User: Which surface of the GpW protein from Roseibium does this 89-residue minibinder cover?

Target: MTVSTMIDIGGELVDLTKPCDMVLALKKQRLLVSLGKSVLIIRLGSEEVTYNRANLAKLDALIAEYQTGCDRASGNIKRGRARSIRWV

Starting binder: GNGSGGGDDIELAGFAKAMMKSIDRLMKIKKALKAKAAKSKSPKAAAKAARKILRKLAEKDLSKIIRKYPKMARKHPEASRNFLDIVLN

Here is the predicted structure of the unmutated complex.
């Protein structure tokens, strides 16, 4: 069975095409990494990236990219809208 | 705290576990509140009210966690900010 869009984040399978779900999972892991409780390992195919307290800036950049996608999915539904409520 | 003591590691683990458990609970409540608000005759007003409810619940949970683990909350003040950001934003 192949899971083409599912990615393991901290033991939780998350659909990488769902940016708001990715933001939630990554922010939860970012909290744990910042406390020194865990090391976040992200695998995509044969590639593996490890995040720890020393490279949280790279994790923050990844979160920001998915946050932009989440904001578009929830806040940019109609062209020309200036602002919307942060969460829906 | 201690650089190599088992006591700080246990307290940190408890603090982290309490935050994750609370986040999981609050996100389920958030999903339910969003679904109810979307069915309201006034969805924007209902969403605003739902956010106020969620904020009160999040602050209540966070207060309980801080009271149980005051040393960890002081040592990691960013954890409280991150907790609220995850739940409310």
């Amino acid at each position: 069975m192949t899971v083409s869009t599912m990615i393991d984040i901290g033991g939780e399978l998350v659909d990488l095409t769902k940016p708001c779900d990715m933001v939630l999972a990554l922010k939860k892991q970012r909290l744990l990494v910042s406390l020194g409780k865990s090391v976040l390992i992200i695998r995509l195919g044969s590639e593996e990236v490890t995040y720890n307290r020393a490279n949280l800036a790279k994790l923050d950049a990844l979160i920001a990219e998915y946050q932009t996608g989440c904001d578009r999915a929830s806040g940019n539904i109609k062209r020309g809208r200036a602002r919307s409520i942060r969460w829906v | 705290g201690n650089g190599s003591g088992g006591g700080d590691d246990i307290e940190l683990a408890g603090f982290a576990k309490a935050m994750m458990k609370s986040i999981d609970r609050l996100m389920k409540i958030k999903k339910a509140l969003k679904a109810k608000a979307a069915k309201s005759k006034s969805p924007k007003a209902a969403a605003k009210a739902a956010r106020k409810i969620l904020r009160k619940l999040a602050e209540k949970d966070l207060s309980k966690i801080i009271r149980k683990y005051p040393k960890m909350a002081r040592k990691h003040p960013e954890a409280s900010r991150n907790f609220l950001d995850i739940v409310l934003n």

Model: It covers a helical face where the target's Leu24, Leu31, Leu32 and Leu35 lie beside Lys27 and Lys28, and it also reaches Trp87 in the target's tail. The structures and binding outcomes here are all predictions, with no measurements behind them. Each variant is compared with the incumbent, the best design so far.

User: Does E11L/M27Q/K64R weaken or strengthen binding?

Model: Neither; predicted binding is steady, so the starting design stays. In binder helix 1, Gln27 rests against target Leu24 as methionine did, suggesting that this spot tolerates polarity. Binder positions 11 and 64 have no lasting target contact before or after.

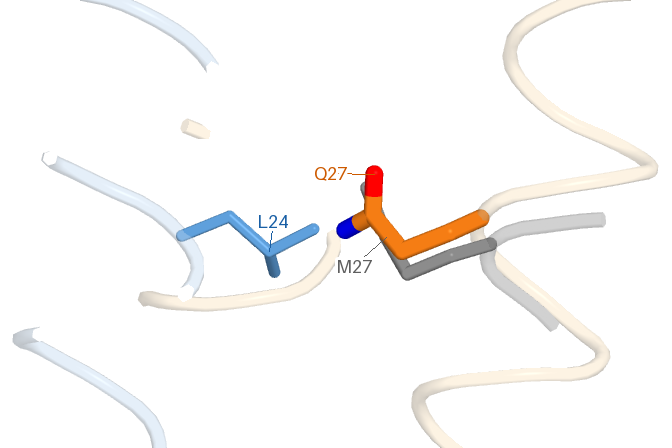
M27Q beside target Leu24, with the old side chain gray, the new one orange and the target's residues blue. In every panel, a dashed line is a polar contact in that particular model; the text counts only contacts that most of the models share.

User: After H76L, does the binder attach better?

Model: No, it is predicted to attach far less well. Histidine and leucine at this binder loop position both meet target Leu35, which also gains a contact with binder Ala79. The contacts do not explain the loss.

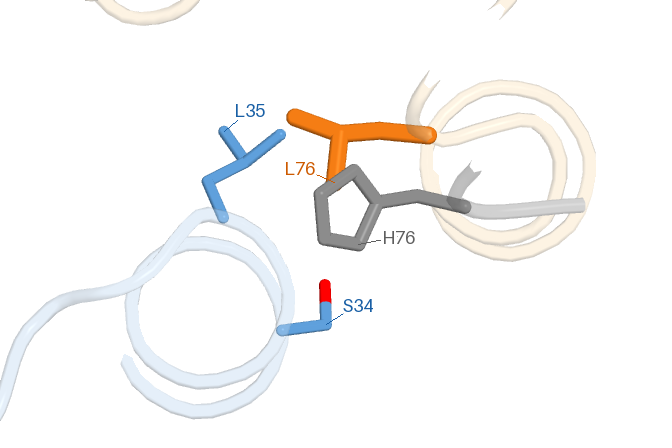
H76L with target Ser34 and Leu35.

User: Does M20A favour binding or disfavour it?

Model: It strongly disfavours it in the predictions. Met20, in binder helix 1, lies across target Lys28, Leu31 and Leu32, whereas alanine only grazes Lys28. Shortening the side chain probably leaves a gap over the hydrophobic patch.

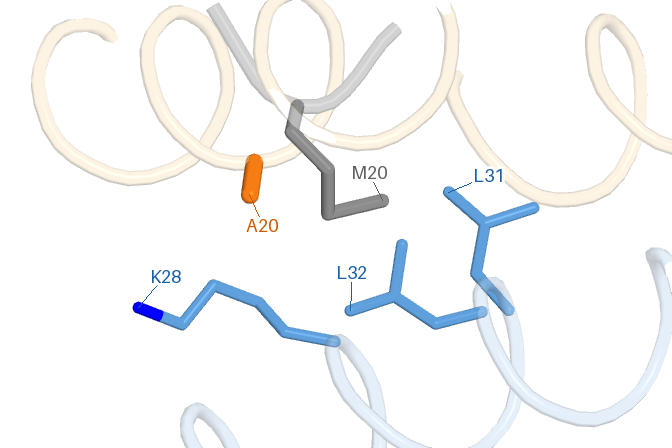
M20A with target Lys28, Leu31 and Leu32.

User: Would K34D be preferred over the incumbent?

Model: No; neither is predicted to bind better. Lys34, in binder helix 1, leans on target Trp87. Aspartate loses that contact and the pose shifts, so this lysine seems dispensable.

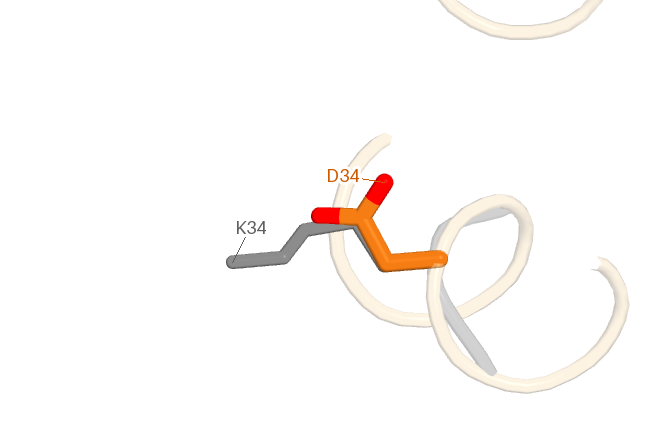
K34D, with the old binder laid onto the new pose.

User: Does F15A weaken the interaction?

Model: No, the modelled interaction is essentially unaffected. Removing the ring from binder helix 1 ends its contact with target Leu35, but binder Met72 now meets that leucine and may compensate.

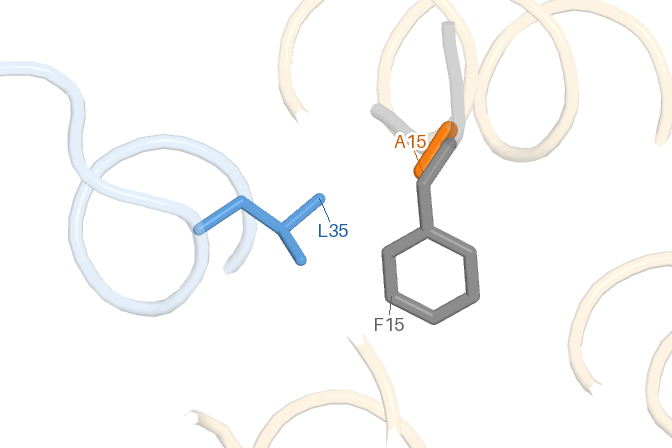
F15A with target Leu35.

User: Say what A50V does to the interaction.

Model: Nothing notable is predicted. Ala50, in binder helix 2, sits against target Trp87, while the bulkier valine makes no lasting contact. That small contact apparently contributes little.

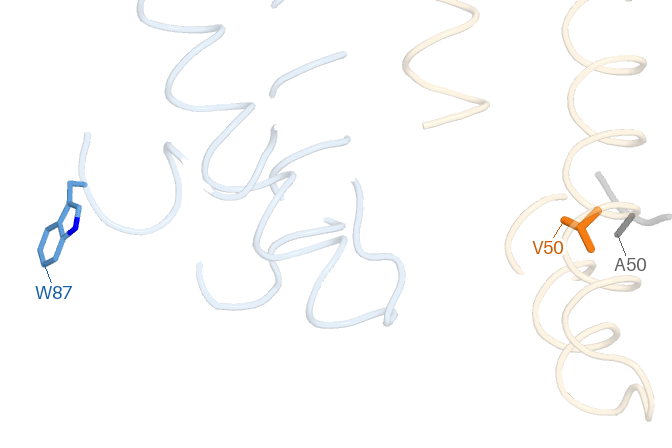
A50V with target Trp87.

User: Does M20F/A47L/D85Q weaken or strengthen binding?

Model: It greatly weakens predicted binding. Binder Phe20 keeps target Lys28 and Leu32 but loses Leu31, and Gln85 in binder helix 4 gives up the salt bridge to target Lys27.

There are gains too: binder Leu47 reaches target Ile85 and Trp87, binder Leu54 and Leu88 engage Trp87, and binder Ala79 meets target Leu35. The losses on the target helix may outweigh these, though no single change can be blamed.

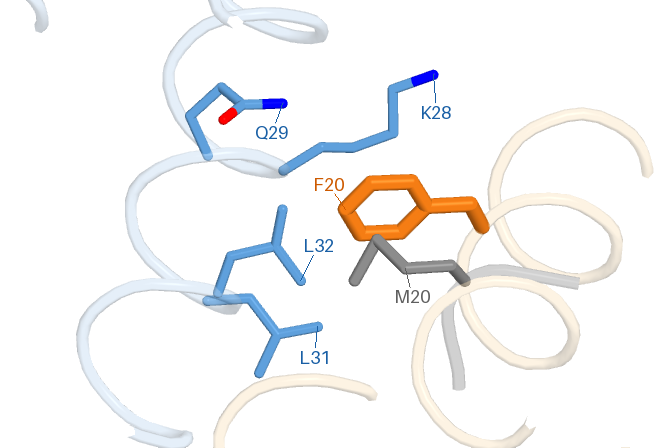
M20F with target Lys28, Gln29, Leu31 and Leu32.

User: After E78D, does the binder attach better?

Model: No, it is expected to attach about as before. Glu78, in binder helix 4, only brushes target Ser34. The shorter aspartate keeps the charge and drops a contact that was probably marginal.

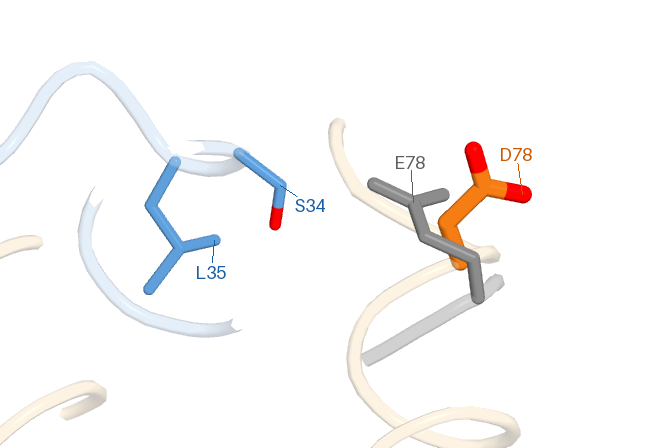
E78D with target Ser34 and Leu35.

User: Does E11L/N82M/N89Q favour binding or disfavour it?

Model: It favours predicted binding, and this variant becomes the incumbent. In binder helix 4, Asn82 met target Leu31, while methionine extends across Arg30, Leu31 and Ser34, plausibly burying more nonpolar surface. At the binder's end, Gln89 trades a faint touch on target Arg86 for a hydrogen bond to Lys27.

Binder position 11 stays off the interface. Elsewhere, binder Lys34 hydrogen-bonds to the backbone of target Trp87, and binder Ala47 meets target Val88. This variant alone cannot divide the credit.

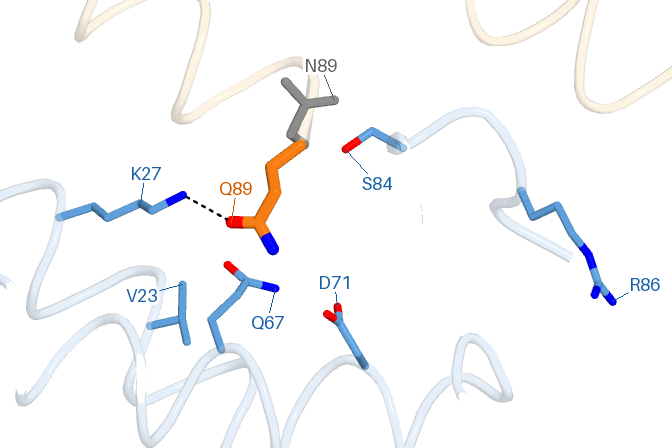
N89Q with target Val23, Lys27, Gln67, Asp71, Ser84 and Arg86.

User: Would F15M be preferred over the incumbent?

Model: Yes, it is predicted to bind better, and the change is carried forward. Met15 only skims target Leu35, where phenylalanine rested fully. However, binder Ala16 and Ala79 now meet that leucine, and binder Ile86 reaches target Lys28. A slimmer, flexible side chain may let the helices settle closer, although alanine here brought no gain in the starting design.

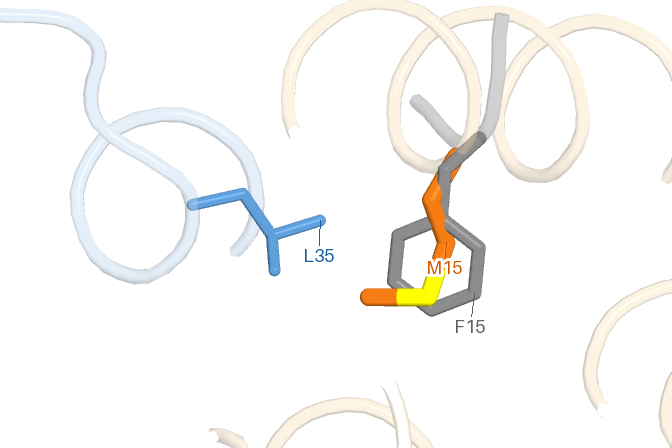
F15M with target Leu35.

User: Does I23M/M82H/I86V weaken the interaction?

Model: Yes, it sharply weakens the computed interaction. Binder Met23 retains target Lys28, and binder His82 adds a hydrogen bond to target Arg30, but the shorter binder Val86 loses target Leu31.

Target Lys28 also loses its contact with binder Met20 and its salt bridge with Asp24, while binder His76 leaves target Leu35. New contacts from binder Glu78, Asp85 and Gln89 apparently cannot offset a disturbed centre. The responsible change is not isolated.

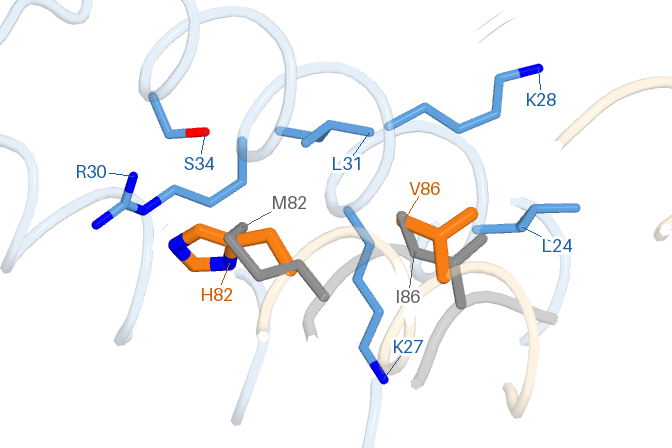
I86V and M82H with target Leu24, Lys27, Lys28, Arg30, Leu31 and Ser34.

User: Say what G7D does to the interaction.

Model: Nothing notable; the predicted interaction holds. Position 7, early in binder helix 1, has no lasting target contact as either glycine or aspartate.

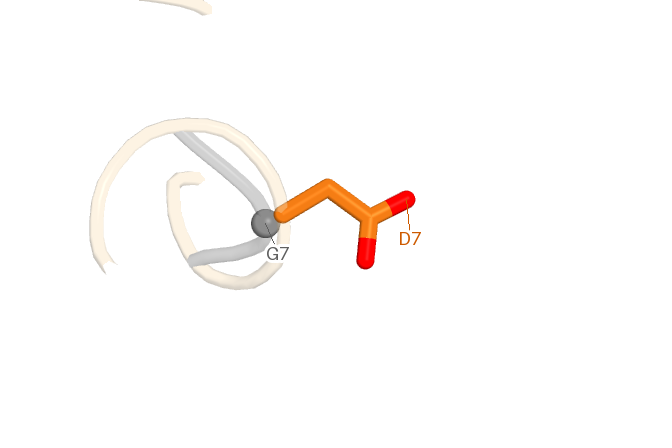
G7D on the binder.

User: Does M27Q/K60R/Q89N weaken or strengthen binding?

Model: Neither; computed binding is steady, and the incumbent stays. Binder Gln27 again keeps target Leu24, and position 60 in binder helix 2 remains off the interface. Binder Asn89 exchanges the hydrogen bond to target Lys27 for contact with Arg86, suggesting that this bond is not essential.

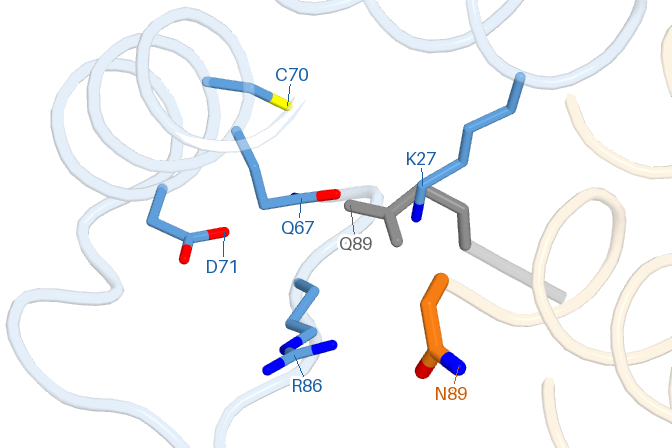
Q89N with target Lys27, Gln67, Cys70, Asp71 and Arg86.

User: After K52R, does the binder attach better?

Model: No, predicted attachment is about as before. This change in binder helix 2 preserves the positive charge, and neither side chain steadily engages the target.

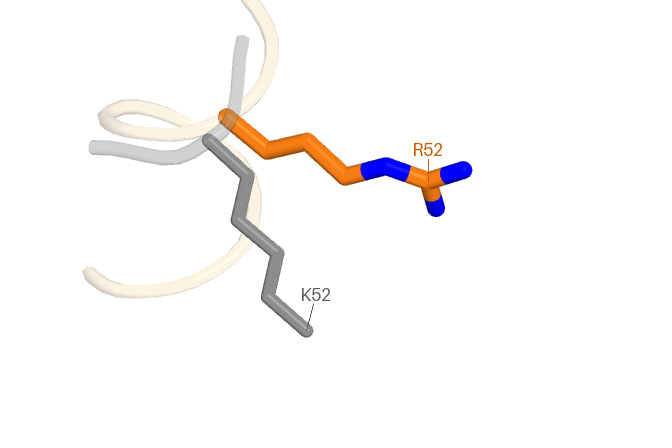
K52R on the binder.

User: Does K34F/A79Y/D85N favour binding or disfavour it?

Model: It disfavours modelled binding. Tyr79, in binder helix 4, extends beyond target Leu35 to Leu31 and Ser34, hydrogen-bonding to the serine's backbone. But neutral binder Asn85 has only a hydrogen bond to target Lys27 in place of the salt bridge.

Binder Phe34, Lys30 and Arg51 also let go of target Trp87, and binder Ala47 leaves target Val88. The lost charge pair, the released tail or the tyrosine's bulk could each contribute.

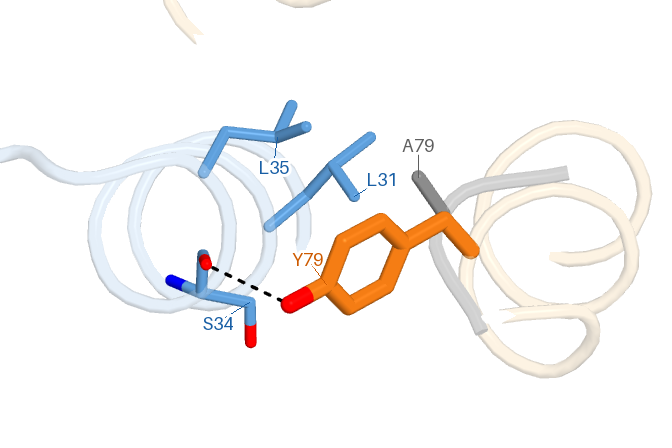
A79Y with target Leu31, Ser34 and Leu35.

User: Would K30L/A47L/Q89I be preferred over the incumbent?

Model: No, the incumbent is predicted to bind better. Binder Ile89 swaps the hydrogen bond to target Lys27 for nonpolar contact with Val23 and Leu24. Binder positions 30 and 47 lose target Trp87 and Val88 respectively, and binder Lys34, Arg51 and Leu54 also part from Trp87. This broad release of the tail may explain the decline, but the changes are not separated.

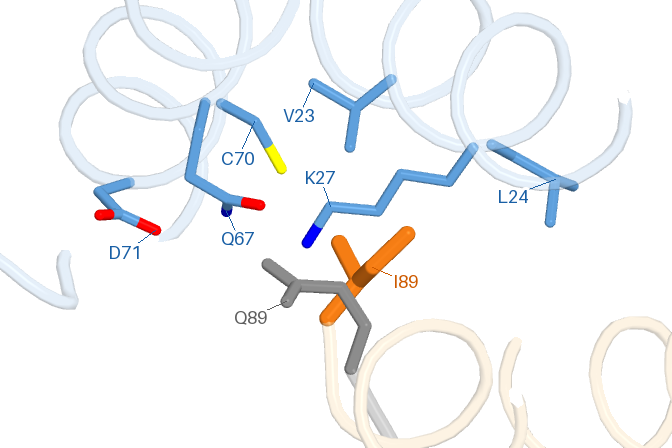
Q89I with target Val23, Leu24, Lys27, Gln67, Cys70 and Asp71.

User: Does M82N weaken the interaction?

Model: Yes, the predicted interaction is much weaker. Binder Met82 lies along target Arg30 and Leu31, while the short, polar asparagine scarcely reaches Leu31 and Ser34. Binder Ile86 also loses target Lys28. This reversal isolates position 82 and suggests that methionine supplied much of the gain from E11L/N82M/N89Q.

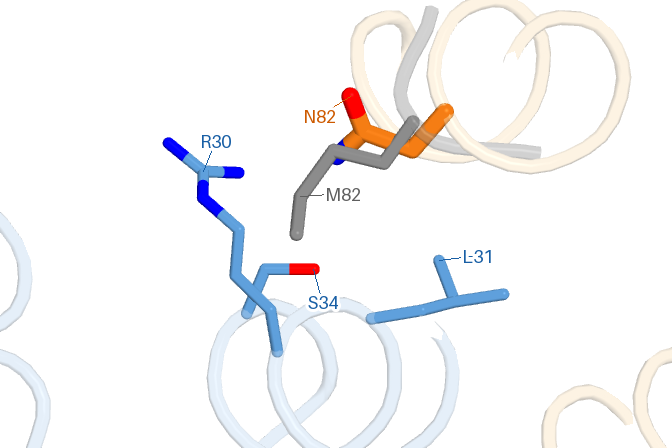
M82N with target Arg30, Leu31 and Ser34.

User: Say what K56R does to the interaction.

Model: Nothing notable; the modelled interaction holds. Neither side chain at this site in binder helix 2 steadily touches the target. Binder Ala47 and Leu54 lose target Val88 and Trp87 respectively, so some tail contacts seem expendable.

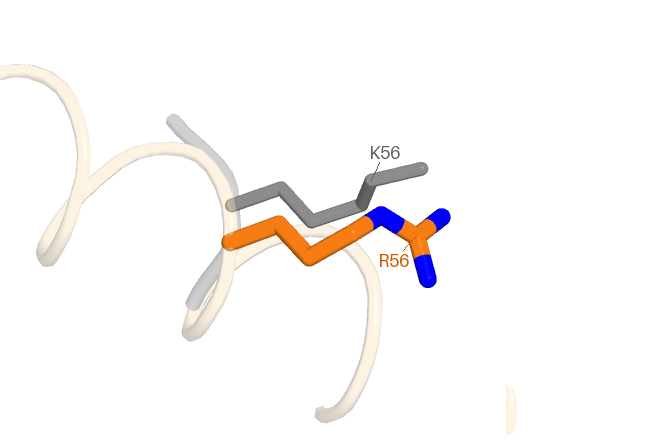
K56R on the binder.

User: Which design comes out best, and what does this target want from a binder?

Model: The best design carries E11L/F15M/N82M/N89Q. It is predicted to bind better than the starting design, and its interface is modelled with confidence.

Final binder: GNGSGGGDDILLAGMAKAMMKSIDRLMKIKKALKAKAAKSKSPKAAAKAARKILRKLAEKDLSKIIRKYPKMARKHPEASRMFLDIVLQ

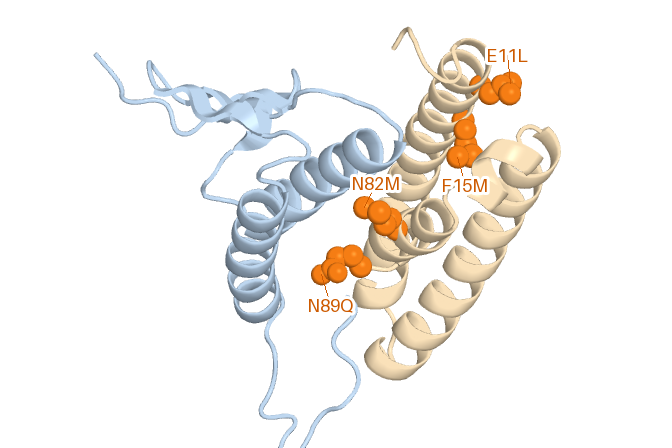
The final complex, with the target pale blue, the binder pale orange and the side chains that differ from the start as orange spheres.

The predictions favour long, flexible, nonpolar side chains around target Leu31. The clearest cases are binder Met20 and Met82, where alanine and asparagine respectively are very costly. Near target Leu35, they favour methionine over phenylalanine at binder position 15, and histidine over leucine at 76, so added hydrophobicity alone is not enough.

They also appear to favour keeping binder Ile86 against target Leu31, and the acidic binder Asp24 and Asp85 opposite target Lys28 and Lys27. That evidence is less direct, because it comes from combined changes.

Around target Trp87 and Val88, individual contacts can go at little predicted cost, but variants that shed them broadly fare worse. Binder position 27 tolerates glutamine, and the changes tried away from the interface make little difference. Above all, the predictions argue against trading coverage of the target's leucine patch, or the salt bridges beside it, for extra contacts at the edges.